Shaping a minibinder for a Bacillota protein phosphatase

The site on this protein phosphatase from Bacillota poses a mixed chemical problem. Greasy leucines and a tyrosine lie among charged and polar side chains, some on a helix and others on loops. A binder has to cover the nonpolar surfaces while leaving the polar groups with suitable partners or access to water. All structures and effects described here are computed, not measured, and real binding may differ.

Target sequence: MRYGATSEVGKVRKENQDSYLVINKQDLDIIVIADGMGGHQGGNVASSLAVKEIKEYNFNYDSLNDSIKECIELVNQRIYQEGLAKEEYYGMGTTLTMGIIKDRILIIGHIGDSRAYLFRNGNLKQLTADHSYVGELLRNNLISQEEADNHPKKNLLLKALGVKEEIEADLVELELEADDLILLCSDGLTNMLSNDELAKILAEDLDLQKKTDKMALMANEQGGYDNITVLIYCNN

Starting sequence of the 77-residue minibinder: MDKYLKELEGFFLEELFQIFFNALGKARLKKEGGKAKEASEKTIKEIKKLFKKFDKAETEEEFEEIVEEAKEVLEKQ

Modelled complex:
Amino acid sequence: MRYGATSEVGKVRKENQDSYLVINKQDLDIIVIADGMGGHQGGNVASSLAVKEIKEYNFNYDSLNDSIKECIELVNQRIYQEGLAKEEYYGMGTTLTMGIIKDRILIIGHIGDSRAYLFRNGNLKQLTADHSYVGELLRNNLISQEEADNHPKKNLLLKALGVKEEIEADLVELELEADDLILLCSDGLTNMLSNDELAKILAEDLDLQKKTDKMALMANEQGGYDNITVLIYCNN
Amino acid sequence: MDKYLKELEGFFLEELFQIFFNALGKARLKKEGGKAKEASEKTIKEIKKLFKKFDKAETEEEFEEIVEEAKEVLEKQ
């Protein structure tokens, strides 16, 4: 496996509440981005706990889709209980975008408005649906894409891990081809850089780490209003 | 973002979307009879206007009024 990862606080925030994970665990490559939310240290606790629980989880290879759902439900329960146990963590939560790769099959488990993209043959395609207000409006033909991009509530999240006792994750499955790039990112990247700008960087003849570093740098140059986390994965 | 604002908006948005999806479901079940389908589409358009009111709302009272209006629109269907 080849990858690049960059995670930065940005120019405005005082703390980085994003977490990420990239590991090889026997026959699985596991890639994760979590964008934490909550006052005091709640957001960092939520995103860090998600990554820790996933790292330690024993996936069932015979029923990987179900195993991923069960993992996410367990992580949700752990964050939810921690938020109830300590007043300072009340209402904490995180987005979660997790990719598991076995034998060129990618399965994504997703909650929130962090994103996974496929870069294939020069084209960038979003794989996940944003669990945000404007995302739901767009999917139901209530607004146009232009209205979504400029919406005053474009950052309003509808689902997060750990906020409710029960949660249902979206699953996306695809077969990877040679030279496919998988991009995982928090909204600190996509609020600053367009899909065209991301595609141009992905197409450059650069190491994957240099691509993630360049994306974070450009997002900071555009304002750096939020934590920025970017992960690029290649199966070969 | 302020966690209290997210929770308040999230709660009322969940209800408003549920009402919208109920209206869509009723419209799909009324595949015959043009007048019944037209009434359901009118209801959906009215609920769409309530989302635009929601975009401007800033208080719990405003959120409550919008959801109650949507319930009334759905019940008249």

In the starting model, the binder's first helix lays Leu13, Phe17, Phe20 and Phe21 along a target surface made of Tyr133, Glu136, Leu137, Asn140, Leu142 and Leu158. Glu9 and Glu14, on the same binder helix, form salt bridges with the target's Lys153 and Lys164. The binder's second helix contributes Lys48, Phe51 and Asp55. Each mutant is made from, and compared with, the best design so far, called the parent sequence.

The first mutant, Phe54→Lys, is expected to be a much weaker binder. Phe54, on the binder's second helix, only grazes the target's Tyr133 and Lys153, yet with lysine there the model finds no reliable binding mode. So light a contact does not explain the loss. The ring may support the binder's own fold, or a positive charge may be unwelcome near Lys153. The parent sequence stays.

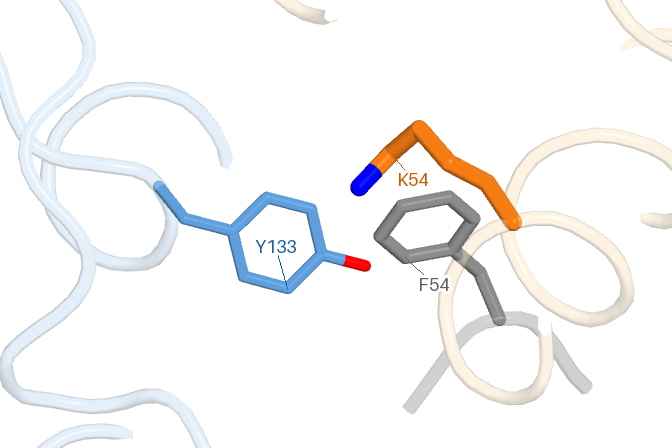
Phe54→Lys beside the target's Tyr133, with the old side chain in gray, the new one in orange and target residues in blue. Throughout, dashed lines are the polar contacts of just the one model drawn; a bond that most other predictions lack is treated as absent in the text.

With Phe21→Tyr, Phe54→Leu and Ala57→Lys together, predicted binding is far weaker. In the parent sequence, Phe21 rests against the target's Asn140, while Ala57, in a binder loop, just brushes Lys153. The mutant cannot be placed with confidence and is dropped. It adds a hydroxyl, removes a ring and introduces a charge, and any of these could be responsible.

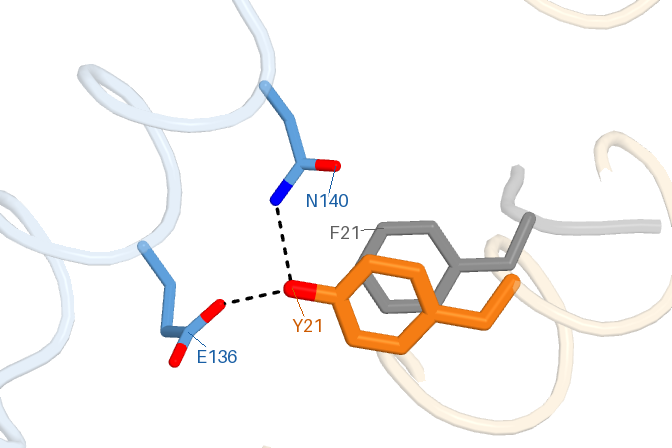
Phe21→Tyr with the target's Glu136 and Asn140.

Combining Met1→Leu, Glu7→His and Phe17→Ile is predicted to diminish binding. Neither Met1 nor Glu7 keeps a steady contact here, whereas Phe17 lies across the target's Tyr133, Glu136 and Leu137. The mutant's placement is uncertain, and it is not kept. Suspicion falls on position 17, since a short, branched isoleucine covers less surface than a ring, but the mutation is not tested alone.

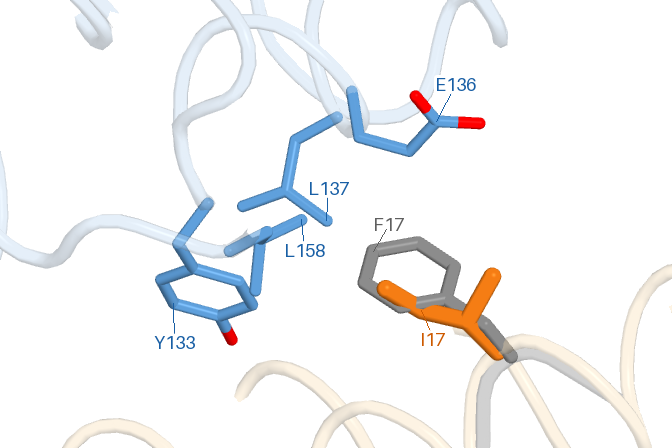
Phe17→Ile, laid onto the parent's pose, with the target's Tyr133, Glu136, Leu137 and Leu158.

For Phe17→Val, Phe51→Tyr and Ala57→Trp, the predicted effect is strongly negative. Phe51 sits against the target's Tyr133, Leu137 and Leu142, so it shares a nonpolar patch with Phe17. This mutant shrinks one side chain, makes the other more polar and adds bulk near the target's Lys153. No dependable complex emerges, perhaps because the patch is disturbed from both binder helices, and the parent sequence stands.

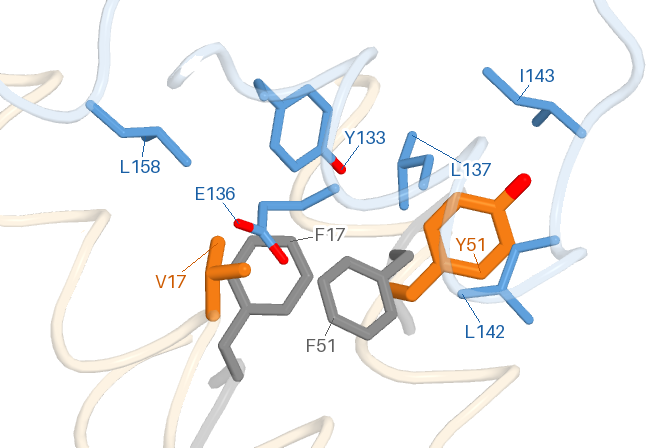
Phe51→Tyr and Phe17→Val around the target's Tyr133, Glu136, Leu137 and Leu142.

Next come Lys3→Gly, Glu14→Asp and Asp55→Ala, a set predicted to be very damaging. Lys3 hardly touches the target's Tyr90, but Glu14 pairs with its Lys164, and Asp55 hydrogen-bonds to its Tyr133 and His151. Aspartate shortens the reach of the first acid, and alanine removes the second altogether. Either could explain why the mutant has no trustworthy pose. It is discarded.

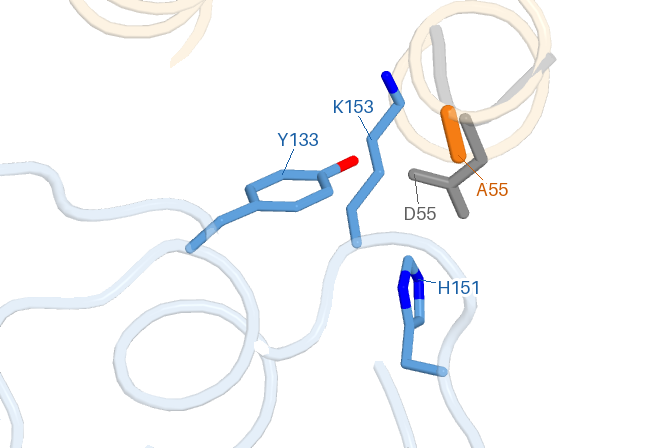
Asp55→Ala, laid onto the parent's pose, with the target's Tyr133, His151 and Lys153.

The mutant carrying Glu7→Leu, Phe17→Tyr and Phe21→Tyr is expected to be a far weaker binder. Glu7 has no steady partner to lose, and both rings are retained, yet the model cannot settle on a binding mode. Added hydroxyls may be costly against the target's helix, because a buried hydroxyl gives up water and needs a well-placed partner in return. The mutations cannot be judged separately, and none is kept.

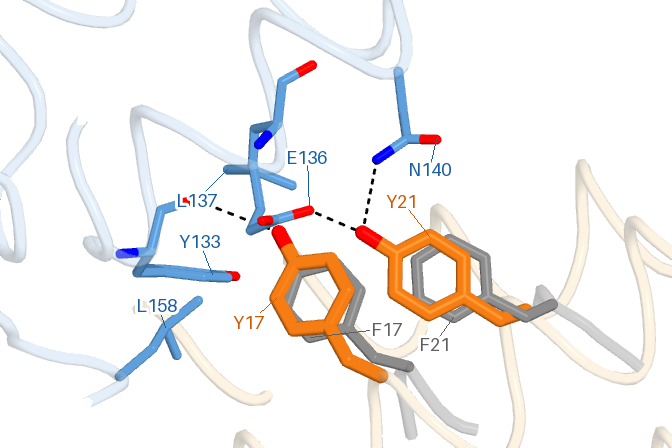
Phe17→Tyr and Phe21→Tyr facing the target's Tyr133, Glu136, Leu137 and Asn140.

Asp55→Asn on its own is predicted to weaken binding. Asparagine is almost the same size as aspartate, but it is neutral and swaps an oxygen acceptor for a nitrogen donor. The parent's hydrogen bonds to the target's Tyr133 and His151 give way to an uncertain pose, which suggests that the carboxylate itself matters. Aspartate stays.

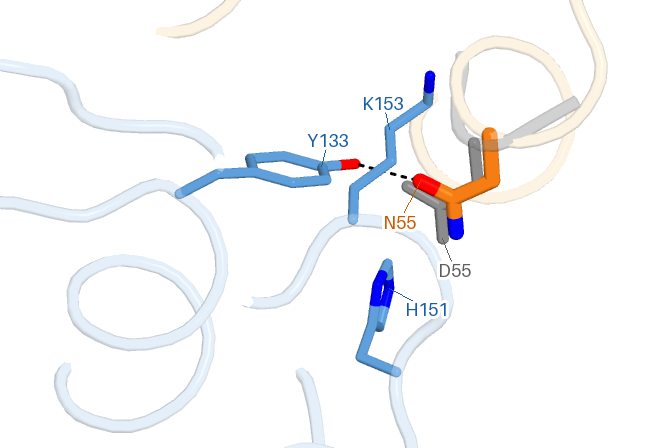
Asp55→Asn near the target's Tyr133, His151 and Lys153.

When Phe21→Thr, Phe51→Trp and Asp55→Gln are combined, predicted binding is much weaker. Threonine offers less surface to the target's Asn140, tryptophan may crowd its Leu137 and Leu142, and glutamine puts a longer, neutral group beside its His151. With no credible placement for the mutant, these remain possibilities, and the parent sequence is unchanged.

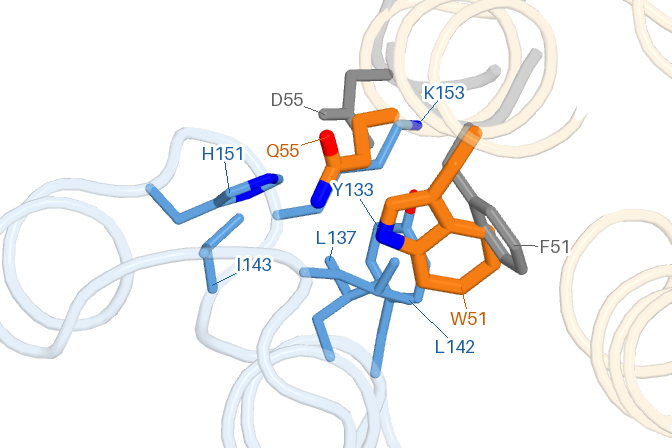
Phe51→Trp and Asp55→Gln, laid onto the parent's pose, with the target's Tyr133, Leu137, Leu142 and His151.

The single mutation Gly10→Leu is predicted to boost binding greatly. Glycine, on the binder's first helix, makes no steady contact, whereas leucine packs against Leu156 in a target loop. The binder's Leu13 loses its contact with the target's Leu158, evidently an affordable price. The likely gain is the burial of leucine against leucine, and replacing flexible glycine may also steady the helix. This mutant becomes the parent sequence.

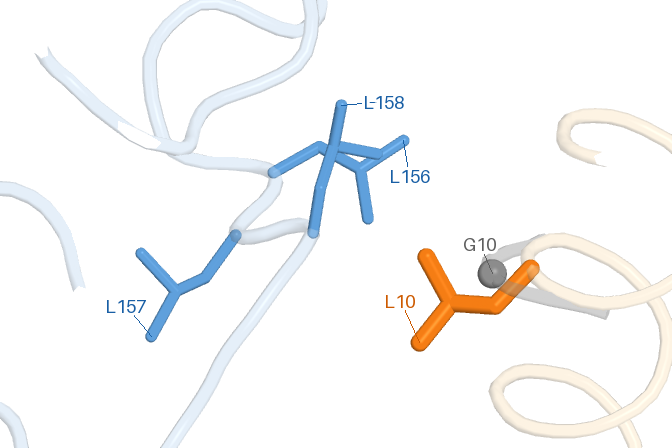
Gly10→Leu beside the target's Leu156, Leu157 and Leu158.

On this background, the predicted effect of Glu7→Gln, Glu9→Asn and Lys52→Thr is negative. Asn9 still lies against the target's Leu156, but holds Lys153 by a hydrogen bond where Glu9 makes a salt bridge. Thr52 gives up the salt bridge that Lys52 forms with the target's Glu147, and Gln7 loses a faint touch on its Tyr90. The lost charge pairs are a plausible cause, though their shares are unknown. The mutant is set aside.

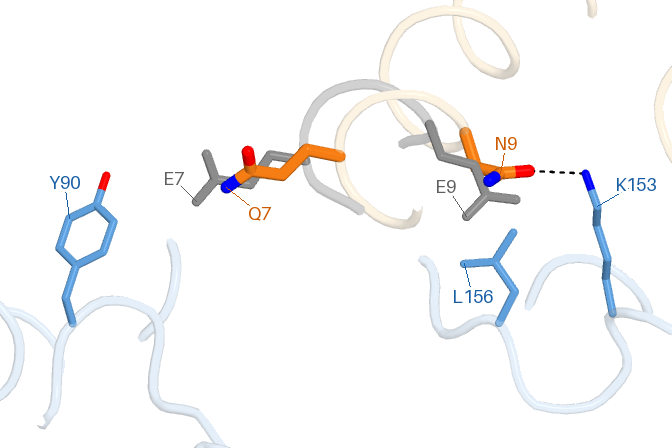
Glu9→Asn and Glu7→Gln with the target's Tyr90, Lys153 and Leu156.

Phe17→Met, made alone, is expected to give a much weaker binder. Methionine keeps the contact with the target's Glu136 but loses Tyr133 and Leu137, and the binder shifts position. The binder's Leu13 regains the target's Leu158, without making up the difference. Nonpolar character is apparently not enough here, and the broad, flat ring seems needed to span these target residues. Phe17 is retained.

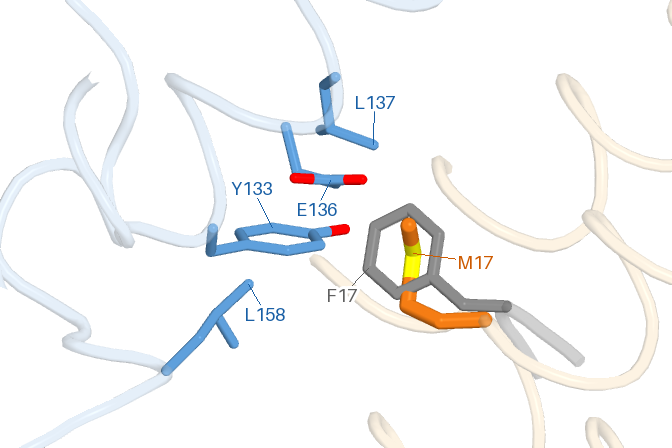
Phe17→Met with the target's Tyr133, Glu136, Leu137 and Leu158.

The combination Asn22→Ser, Arg28→Lys and Leu29→Asp is predicted to be advantageous. All lie on the binder's first helix, and none touches the target steadily before or after, so the contacts do not explain the gain. An indirect effect on the binder's shape or surface charge is possible. The mutations pass together into the new parent sequence.

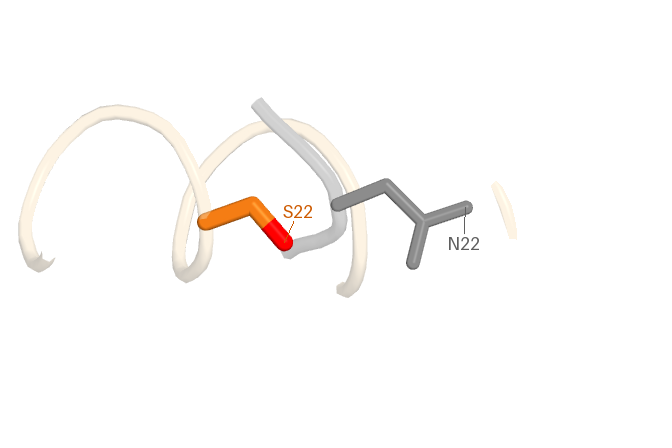
Asn22→Ser, with no target residue close enough to be drawn.

For the mutant with Asp2→Thr, Phe17→Leu and Asp55→Glu, predicted binding is far weaker. In the current parent sequence Asp2 forms a salt bridge with the target's Arg13, which threonine loses. Leu17, like methionine, touches the target's Glu136 but misses Tyr133 and Leu137. Glu55 keeps the hydrogen bonds to the target's Tyr133 and His151 and also reaches Lys153. Elsewhere, the binder's Glu9 and Leu10 come off the target's Leu156, and the backbone of its Ala57 loses a hydrogen bond to Lys153. The damage has several possible sources, and the mutant is not adopted.

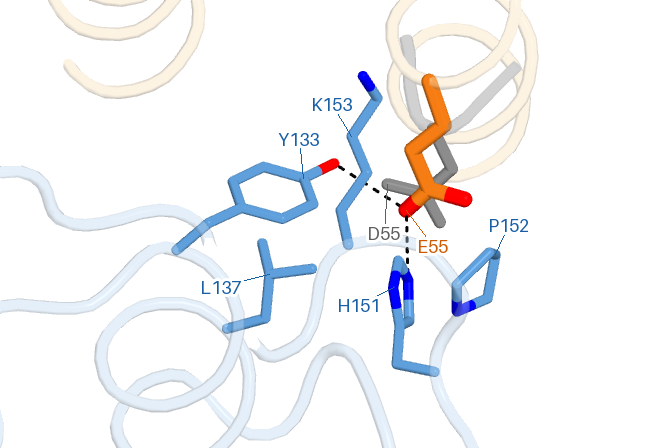
Asp55→Glu among the target's Tyr133, Leu137, His151, Pro152 and Lys153.

Phe17→Ile, Phe20→Tyr and Phe51→Met are jointly predicted to diminish binding sharply. In the parent sequence, Phe20 covers the target's Asn140 and Leu142, continuing the surface formed by Phe17 and Phe51. The mutant removes two rings and adds a hydroxyl to the other, and the model no longer docks it reliably. This fits a need for the aromatic cluster without singling out a member. The phenylalanines stay.

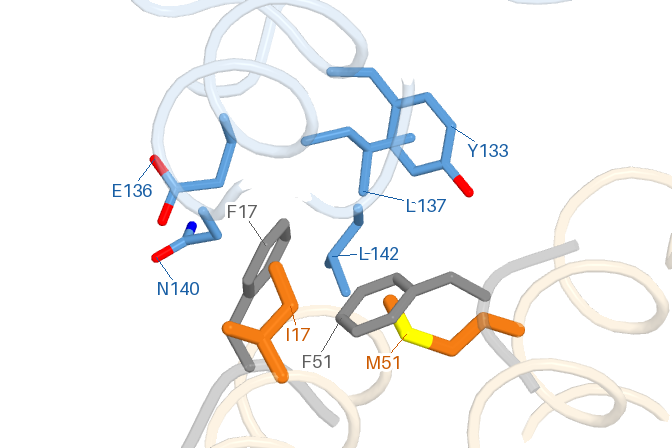
Phe17→Ile and Phe51→Met with the target's Tyr133, Glu136, Leu137, Asn140 and Leu142.

Glu9→Arg is predicted to be highly damaging. Glu9 pairs with the target's Lys153 and leans on its Leu156, and with arginine no convincing pose remains. Reversing the charge probably replaces attraction with repulsion, a reading consistent with the smaller predicted loss in the mutant containing neutral Asn9. The parent sequence keeps glutamate.

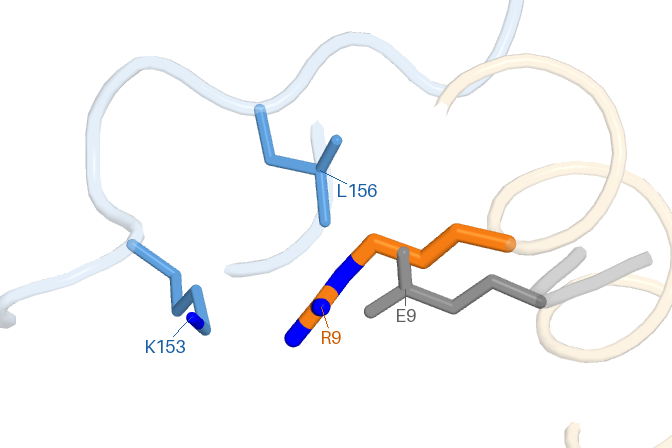
Glu9→Arg next to the target's Lys153 and Leu156.

Making Asp2→Ser, Glu9→Trp and Asp55→Leu at once has a large negative predicted effect. Each mutation removes an acid with a partner on the target: Arg13 for Asp2, Lys153 for Glu9, and Tyr133 and His151 for Asp55. The mutant's binding mode is unresolved, and it is dropped. Extra nonpolar bulk seems a poor substitute for these polar pairings, although no single mutation can be blamed.

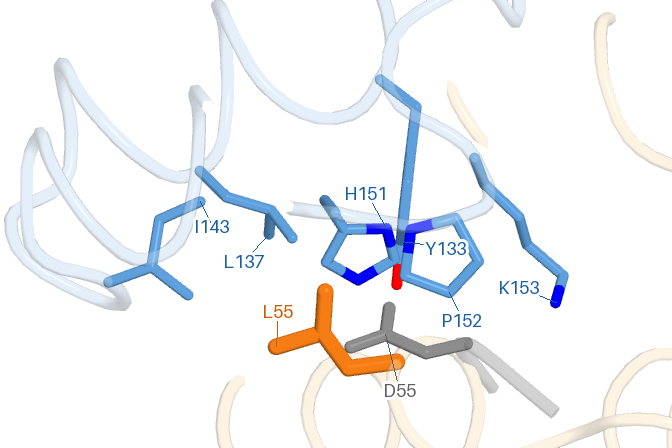
Asp55→Leu with the target's Tyr133, Leu137, His151 and Lys153.

A binder bearing Lys3→Tyr, Phe51→Met and Phe54→Met is expected to be much weaker. In this parent sequence Lys3, in the binder's N-terminal loop, forms salt bridges with the target's Asp113 and Asp187 and lies against its Leu157. Tyrosine cannot supply that charge, and the methionines remove rings near the target's Tyr133. The model gives no firm placement, so the causes remain entangled. The parent sequence is retained.

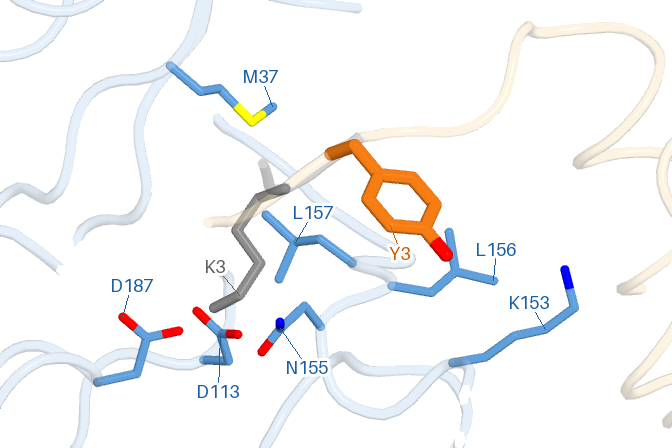
Lys3→Tyr with the target's Asp113, Asn155, Leu157 and Asp187.

With Asp55→Glu as the only mutation, predicted binding is much weaker. Glutamate preserves the charge and the hydrogen bonds to the target's Tyr133 and His151. However, the binder's Glu9 and Leu10 again leave the target's Leu156, and the Ala57 backbone again loses its bond to Lys153. This mutation is therefore enough to produce those losses in the model. The extra methylene probably nudges the binder away from the target loop, so a mutation can keep its own contacts while breaking others. Aspartate stays.

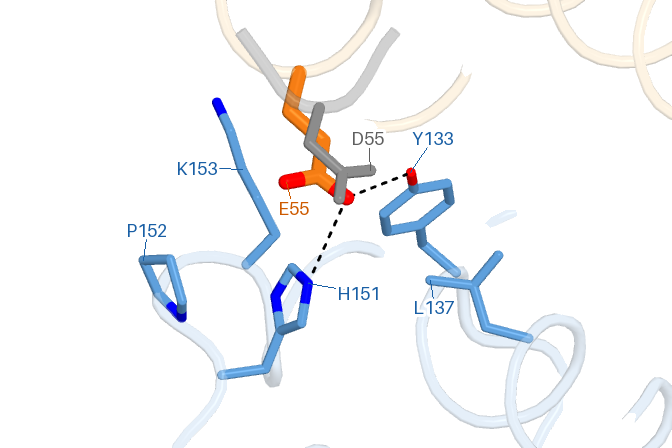
Asp55→Glu with the target's Tyr133, Leu137, His151, Pro152 and Lys153.

The best design overall carries Gly10→Leu, Asn22→Ser, Arg28→Lys and Leu29→Asp. It is expected to be a much stronger binder than the starting sequence, and its interface is modelled with confidence.

Final sequence: MDKYLKELELFFLEELFQIFFSALGKAKDKKEGGKAKEASEKTIKEIKKLFKKFDKAETEEEFEEIVEEAKEVLEKQ

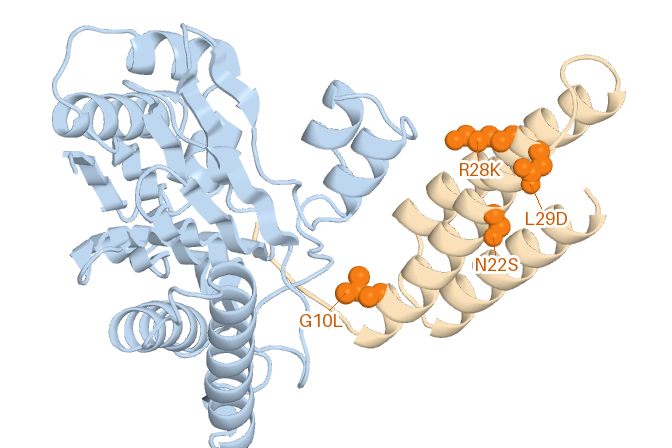
The final complex, with the target in pale blue, the binder in pale orange and side chains that differ from the start as orange spheres.

Against this target, the predictions favor a binder that covers both the helix and the neighboring loop. Over the target's Tyr133, Glu136 and Leu137, they favor phenylalanine at binder position 17. Phe20, Phe21 and Phe51 extend that cover to the target's Asn140 and Leu142, although their replacements are tested only in combinations. Position 10 is best served by leucine, which in the final model touches the target's Leu156 and Leu158.

Around this packing, the predictions favor matched charges of the right length: glutamate at binder position 9 for the target's Lys153, and aspartate at 55 for its Tyr133 and His151. In the final model, the binder's Asp2 and Lys3 also meet the target's Arg13, Asp113 and Asp187, while the backbone of its Tyr4 hydrogen-bonds to the target's Asn155 and Leu157. Ser22, Lys28 and Asp29 help as a group, for reasons the contacts do not reveal. The changes to avoid, on these predictions, are losing the ring at 17, placing a positive charge at 9 or 54, and either neutralizing or lengthening the acid at 55.